Scientist: The target is a LAGLIDADG homing endonuclease from Carnegiea gigantea, possibly just one domain of it.

Target sequence: MAPQEQPLKYKKGGNEKRMMCQKAFIMRMTICSFSSMVAQLNKAQTKVVKSMGFTSFLKVDLKRIPRKFSKWLVESFDPYSASFVLPDGQRFTVTAFNVYVTLGVPIGGREIIEITKSSTDKEYDEVKKWKIQHNAPKLTCTPEFILAKKDRDESFKRNFIIYLANCFFSEPKNRYYSKSILKYVKEVNQITSLDWCKFVLQKLITSVR

Starting minibinder: MEDYKFTEEEKKEIKKFRKFILKMLKFFINSDDPEAKDLKDEFEEESKEYLKNPNKDGTPLLVILLKALFFLLP

Predicted starting complex, target first:
């Protein structure tokens, strides 16, 4: 099941390897939790997820992800040119279109700009007003909360996307991440008009840097 | 994505991208890594279908790899 981690190498990287194992374990637990939730979606909920362009995330299977291959892929990616580089020197520059054909999430449209410092008052006024008008819908996006919603409920759509984004795209050090995402998905009819492909590509680039 | 029909130019780009991904996998599979031997048969059939069908969903491999990329190495 989970790998038994006992690194035999004690070179200078020992603490770094232990930190990498902890991060990998946390990520696998997050992916398992997401996969368990999507396995419990009913057919109507599943259809809504598909209509928003997130079908690929319904098929995530942790057992099919080789850990060493994933590490090798990360090491092969040059974030400054957004390119994979093979041992023989061949390169491939990843574009938003490549993300689209891989994940099928919406491409083009409004860019998702992640905020890493305090926002201006104007950028968050709309979120604050929205929260007040809607009696403060919480960002409590647990599987139990999401599974209890009807498929036509805007709360289902919003919380599913926020939970998905938290599982796959959040950065632990960015405390503004949730507010950044809510700014874009508070009106659920806009979800399919966002450039998720470009957002995913940018997350890949920043995560490897 | 099921309703979208790719242009001929888009189909060419898809094939080029997928051939590159398969080559990446071949470099790993042909390594001495014991994990690579376990993976060879699992990915061989998916790789062939992945190359043939521009609408084929590559999701299981790349979605999880994108998540791993975000958090395995900064």
């Amino acid at each position: 099941m989970a790998p038994q981690e006992q690194p035999l190498k004690y070179k200078k990287g020992g603490n770094e390897k232990r930190m990498m194992c902890q991060k990998a374990f946390i990520m696998r637990m997050t992916i398992c939790s997401f996969s368990s939730m999507v396995a419990q979606l009913n057919k109507a909920q599943t259809k809504v997820v598909k209509s928003m362009g997130f079908t690929s995330f319904l098929k995530v299977d942790l057992k099919r992800i080789p850990r060493k291959f994933s590490k090798w892929l990360v090491e092969s990616f040059d974030p400054y040119s957004a390119s994979f580089v093979l041992p023989d020197g061949q390169r491939f520059t990843v574009t938003a279109f490549n993300v689209y054909v891989t994940l099928g999430v919406p491409i083009g449209g409004r860019e998702i700009i992640e905020i890493t410092k305090s926002s201006t008052d104007k950028e968050y006024d709309e979120v604050k007003k929205w929260k007040i008008q809607h009696n403060a819908p919480k960002l409590t996006c647990t599987p139990e909360f999401i599974l209890a919603k009807k498929d036509r409920d805007e709360s289902f759509k919003r919380n599913f996307i926020i939970y998905l984004a938290n599982c796959f795209f959040s950065e632990p050090k960015n405390r503004y991440y949730s507010k950044s995402i809510l700014k874009y998905v508070k009106e659920v009819n806009q979800i399919t008009s966002l450039d998720w492909c470009k957002f995913v590509l940018q997350k890949l680039i920043t995560s490897v840097r | 994505m099921e309703d979208y029909k790719f242009t001929e130019e888009e189909k060419k780009e898809i094939k080029k991208f997928r051939k590159f991904i398969l080559k990446m996998l071949k470099f790993f599979i042909n390594s001495d890594d014991p994990e690579a031997k376990d993976l060879k048969d699992e990915f061989e059939e998916e790789s062939k279908e992945y190359l043939k069908n521009p609408n084929k969903d590559g999701t299981p491999l790349l979605v999880i790899l994108l998540k791993a990329l975000f958090f395995l190495l900064p």

Colleague: Every structure and binding effect here is computed, not measured.

Scientist: The first trial changes the binder's aspartate 33 to glycine and glutamate 42 to threonine. What happens?

Colleague: Predicted affinity is essentially unchanged, so the starting design remains the parent. Loop residue 33 loses its salt bridge to target Lys68, while Thr42 in helix 2 hydrogen-bonds to target Arg64, which the glutamate only grazed. The pose shifts, and gain may offset loss.

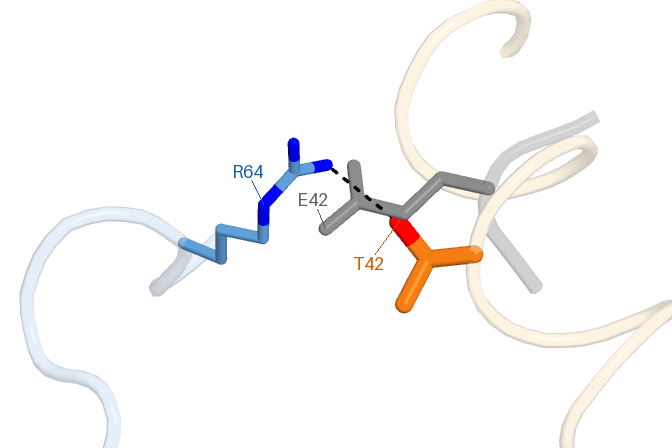
Glutamate 42 to threonine near target Arg64, with the old side chain gray, the new orange and target residues blue. Throughout, dashed lines are the polar contacts of just the one model drawn; the discussion ignores those that don't recur across predictions.

Scientist: What about glutamate 13 to tyrosine and phenylalanine 20 to leucine?

Colleague: That design is less likely to bind, by the model. In the parent's helix 1, Glu13 hydrogen-bonds to target Asn98, and Phe20 lies against target Phe84, Leu86 and Phe92. Leucine may underfill that greasy surface, but the variant has no reliable placement, so either edit could be responsible.

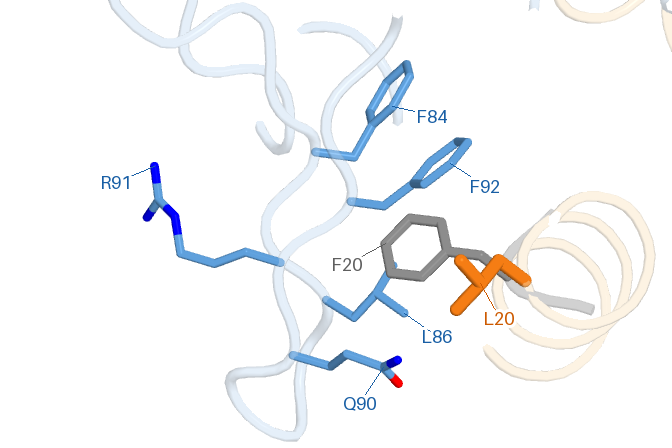
Phenylalanine 20 to leucine, with target Phe84, Leu86 and Phe92.

Scientist: And glutamate 10 to aspartate with aspartate 57 to methionine?

Colleague: No real change in affinity is expected, and the parent stays. The shorter Asp10 still touches target Phe97. Loop residue 57 newly reaches target Val101, but binder Met1 leaves it, perhaps making an even trade.

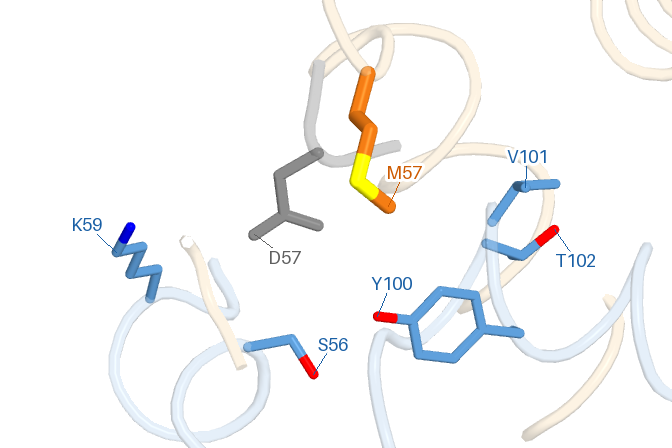
Aspartate 57 to methionine, near target Tyr100 and Val101.

Scientist: Next come phenylalanine 28 to tyrosine, isoleucine 64 to lysine and leucine 72 to histidine.

Colleague: These are predicted to stabilize the complex, and all three enter the new parent. Lys64 in helix 3 keeps contact with target Ile65 and adds a salt bridge to target Asp61. In the tail, His72 hydrogen-bonds to target Ser207, where leucine contributed little contact. Tyr28 retains target Phe69 but leaves Lys68 and Trp72. The new polar pairings plausibly help, though no edit is tested alone.

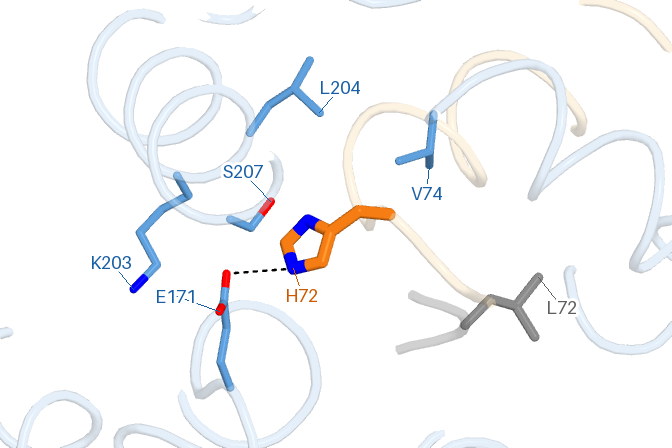
Leucine 72 to histidine near target Ser207, with the old binder laid onto the new pose.

Scientist: How do leucine 39 to valine, lysine 64 to phenylalanine and leucine 69 to lysine fare?

Colleague: By the model, binding is about as likely as before, so none is kept. The pose shifts. Phe64 exchanges the salt bridge for packing against target Pro66, Phe69 and Leu73, and Val39 also reaches Phe69. Lys69 leaves target Leu73 and Phe84 to hydrogen-bond with the target's Phe169 backbone, near the like-charged Lys203. These changes may cancel out.

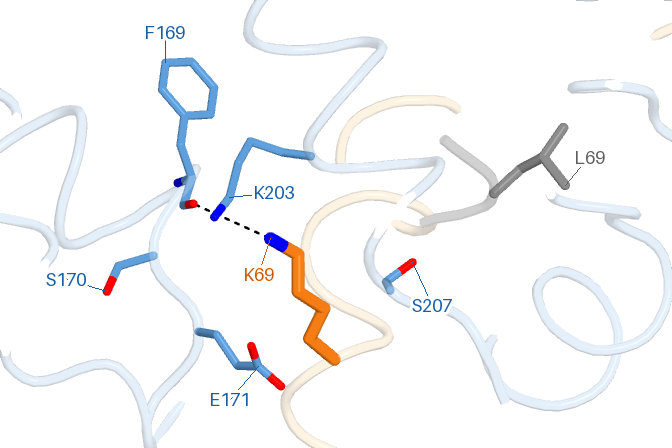
Leucine 69 to lysine near target Phe169 and Lys203, with the old binder laid onto the new pose.

Scientist: Suppose we change methionine 1 to leucine and leucine 73 to valine.

Colleague: Expected affinity holds level, and the parent stands. Residue 1 only brushes target Tyr100 either way. The smaller Val73 keeps target Leu62 but loses Met27 and Ile31, suggesting those contacts are dispensable.

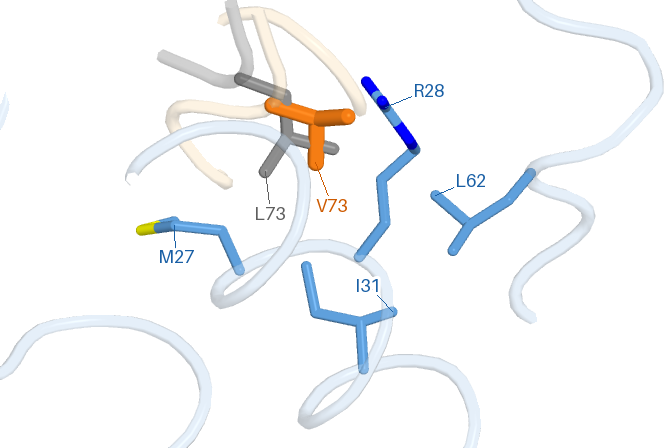
Leucine 73 to valine, with target Met27, Ile31 and Leu62.

Scientist: What of methionine 1 to asparagine and phenylalanine 70 to asparagine?

Colleague: The pair is expected to reduce affinity and is dropped. Phe70 in helix 3 nestles among target Val94, Val99, Thr102, Val200 and Leu204. Small, polar asparagine holds none of them, and the pose shifts. Since Met1 had little contact to lose, the vacated hydrophobic pocket is the likelier cause.

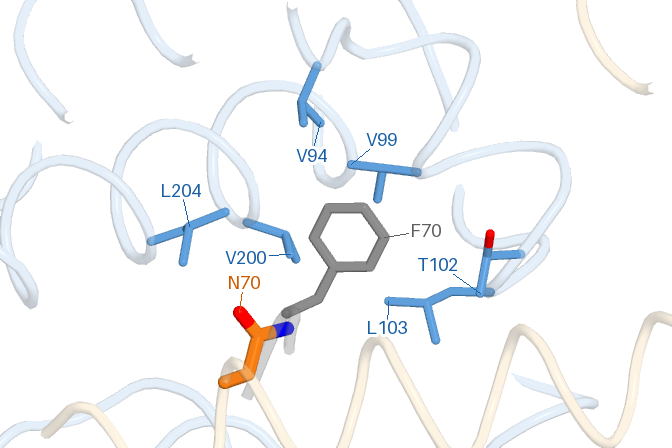
Phenylalanine 70 to asparagine, with target Val94, Val99, Val200 and Leu204.

Scientist: Then leucine 66 to serine and leucine 73 to proline?

Colleague: The model rates this design more likely to bind, and it becomes the parent. Ser66 largely lets go of target Thr102. Residue 73 moves from target Met27, Ile31 and Leu62 to Val74, Leu204 and Ser207, and binder Glu35 gains a salt bridge to target Arg67. Proline restricts the backbone and may settle the tail there, but its effect cannot be separated from the serine's.

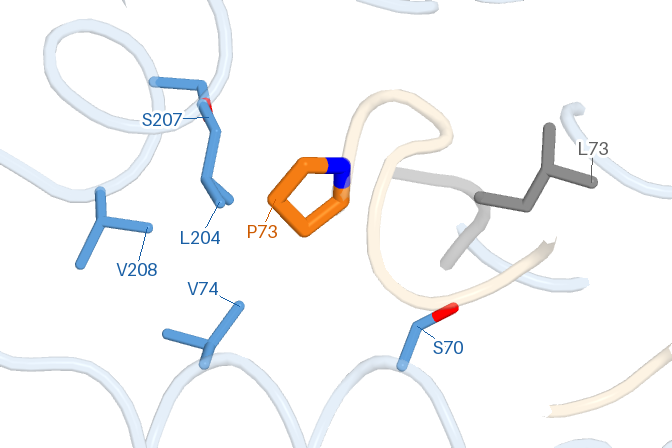
Leucine 73 to proline near target Val74, Leu204 and Ser207, with the old binder laid onto the new pose.

Scientist: How about glutamate 35 to glycine and leucine 69 to alanine?

Colleague: They are predicted to destabilize the complex, so the parent stays. Gly35 loses the bonds to target Arg67 and could loosen helix 2. Ala69 touches target Phe84 but gives up the leucine's packing against target Phe69 and Leu73. Either loss could matter.

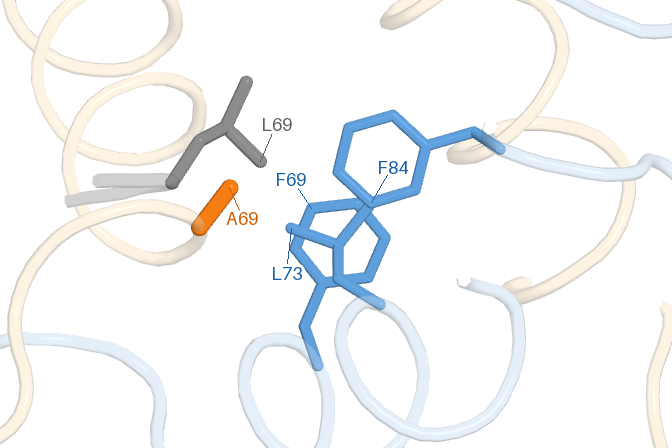
Leucine 69 to alanine, with target Phe69, Leu73 and Phe84.

Scientist: And tyrosine 4 to lysine, glutamate 42 to leucine and leucine 69 to alanine?

Colleague: Together they are expected to reduce affinity sharply, and none survives. Lys4 gains contact with target Tyr100, but Leu42 cannot maintain the salt bridge that Glu42 now makes with target Arg64. Ala69 scarcely reaches the target, so lost packing may compound the lost charge pair.

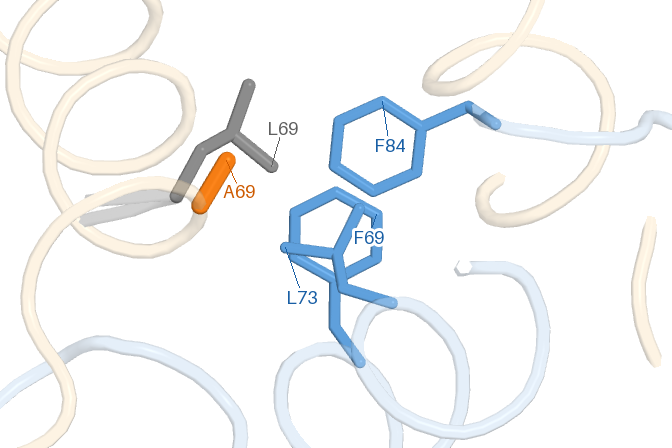
Leucine 69 to alanine, shown with the target's Phe69, Leu73 and Phe84.

Scientist: Take methionine 24 to tyrosine, glutamate 35 to alanine and lysine 64 to arginine.

Colleague: Predicted stability is about the same, leaving the parent in place. Tyr24 preserves packing against target Trp72, Phe84 and Leu86 and adds hydrogen bonds to Trp72 and Ser76. Ala35 and Arg64 lack the salt bridges to target Arg67 and Asp61, though Arg64 bonds to the target's Lys63 backbone. Those bridges thus look replaceable.

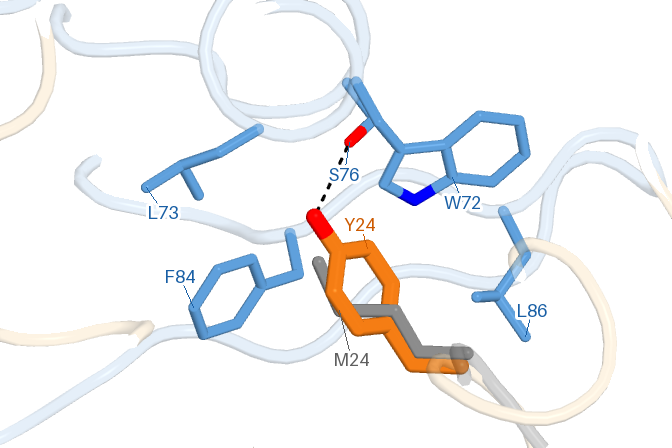
Methionine 24 to tyrosine, with target Trp72, Ser76, Phe84 and Leu86.

Scientist: What does glutamate 42 to leucine do alongside phenylalanine 71 to leucine?

Colleague: Binding becomes less likely, by the model, and both are discarded. The bridge to target Arg64 disappears again. In the tail, Leu71 keeps target Phe57, Leu62 and Phe168, trading Val60 for Leu103 and Phe169. An aromatic ring may fit better, but the contacts alone do not show that.

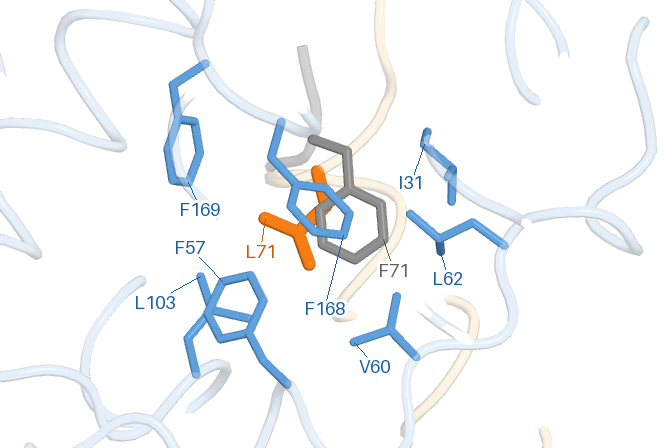
Phenylalanine 71 to leucine, with target Phe57, Val60, Leu62 and Phe168.

Scientist: And phenylalanine 27 to serine with phenylalanine 71 to leucine?

Colleague: This pairing is predicted to destabilize the complex and is not kept. Phe27 in helix 1 covers target Leu86, Pro87 and Asp88, whereas serine touches only Trp72, and binder Lys23 loses its bridge to Asp88. Leu71 leaves target Val60 and Leu62, and binder His72 loses its backbone bond to target Phe168. Both rings may help hold their neighbors in position.

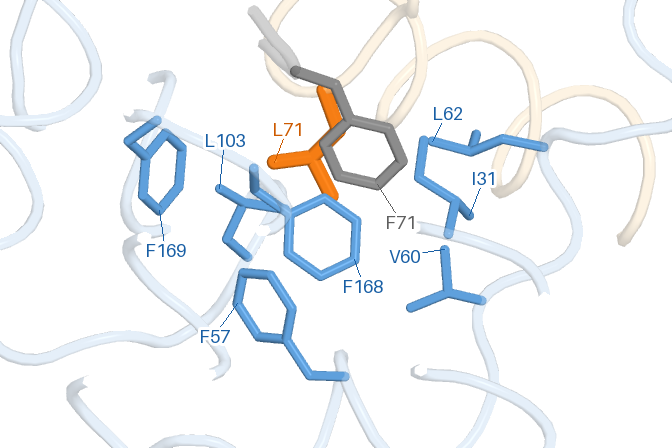
Phenylalanine 71 to leucine, with target Phe57, Leu103, Phe168 and Phe169.

Scientist: What follows from asparagine 53 to phenylalanine and phenylalanine 70 to isoleucine?

Colleague: Reduced affinity is expected, so the parent remains. Loop residue 53 has no lasting target contact in either form. Ile70 retains only target Thr102 from the pocket. With the asparagine result, this suggests the pocket needs the ring's size and shape as well as hydrophobicity.

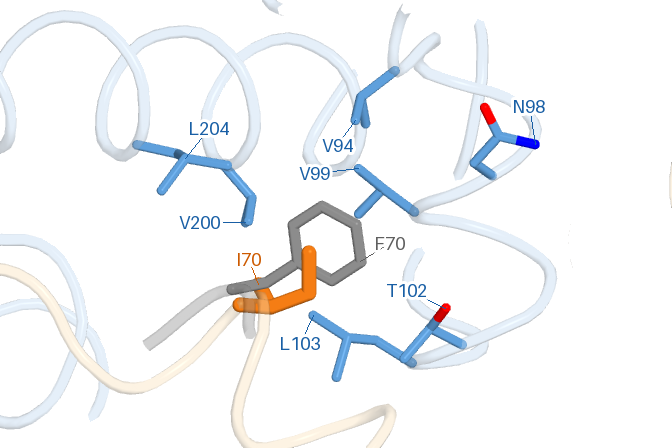
Phenylalanine 70 to isoleucine, with target Val99, Thr102, Val200 and Leu204.

Scientist: And lysine 67 to arginine with leucine 69 to alanine?

Colleague: The design is far less likely to bind, by the model. Arg67 in helix 3 still touches target Leu103 but switches its hydrogen bond from the target's Ser56 backbone to that of Thr102. Ala69 again abandons target Phe69 and Leu73. Every design with this alanine fares worse, which implicates it, although it always comes with other edits.

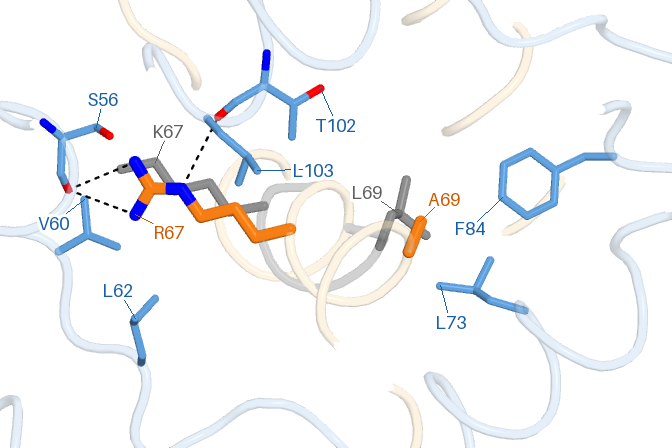
Lysine 67 to arginine and leucine 69 to alanine, with target Ser56, Leu73, Phe84 and Thr102.

Scientist: Which design is best overall?

Colleague: The standing parent, which is predicted to bind far better than the start, with a confidently modelled interface. It carries Tyr28, Lys64, Ser66, His72 and Pro73.

Final sequence: MEDYKFTEEEKKEIKKFRKFILKMLKFYINSDDPEAKDLKDEFEEESKEYLKNPNKDGTPLLVKLSKALFFHPP

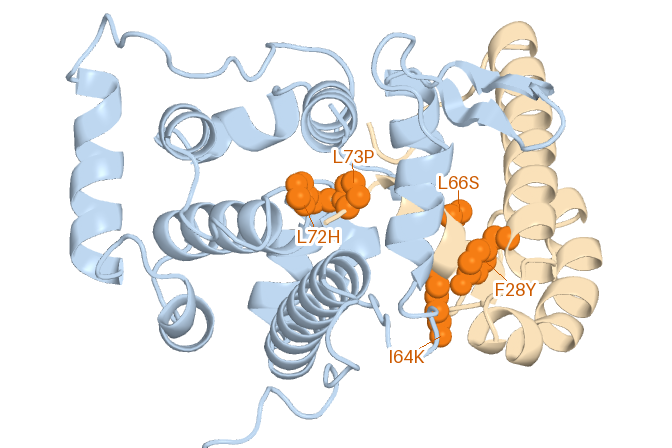
The final complex, target pale blue and binder pale orange, with side chains that differ from the start as orange spheres.

Scientist: So what does this target want from a binder?

Colleague: The predictions favor broad hydrophobic packing with polar contacts around it, though the evidence comes from combined edits. In helix 1, keep binder Phe20 and Phe27 against the target's Phe84 to Phe92 stretch, with methionine or tyrosine at 24. Further along, keep Leu69 against target Phe69 and Leu73, Phe70 in the pocket by target Val99 and Leu204, and Phe71 by target Phe57 and Phe168.

They also favor binder His72 and Pro73 near target Ser207, and a polar residue at 42 facing target Arg64. Lys64 pairs with target Asp61, but that position tolerates alternatives. Avoid shrinking those phenylalanines, and be wary of alanine at 69 or leucine at 42.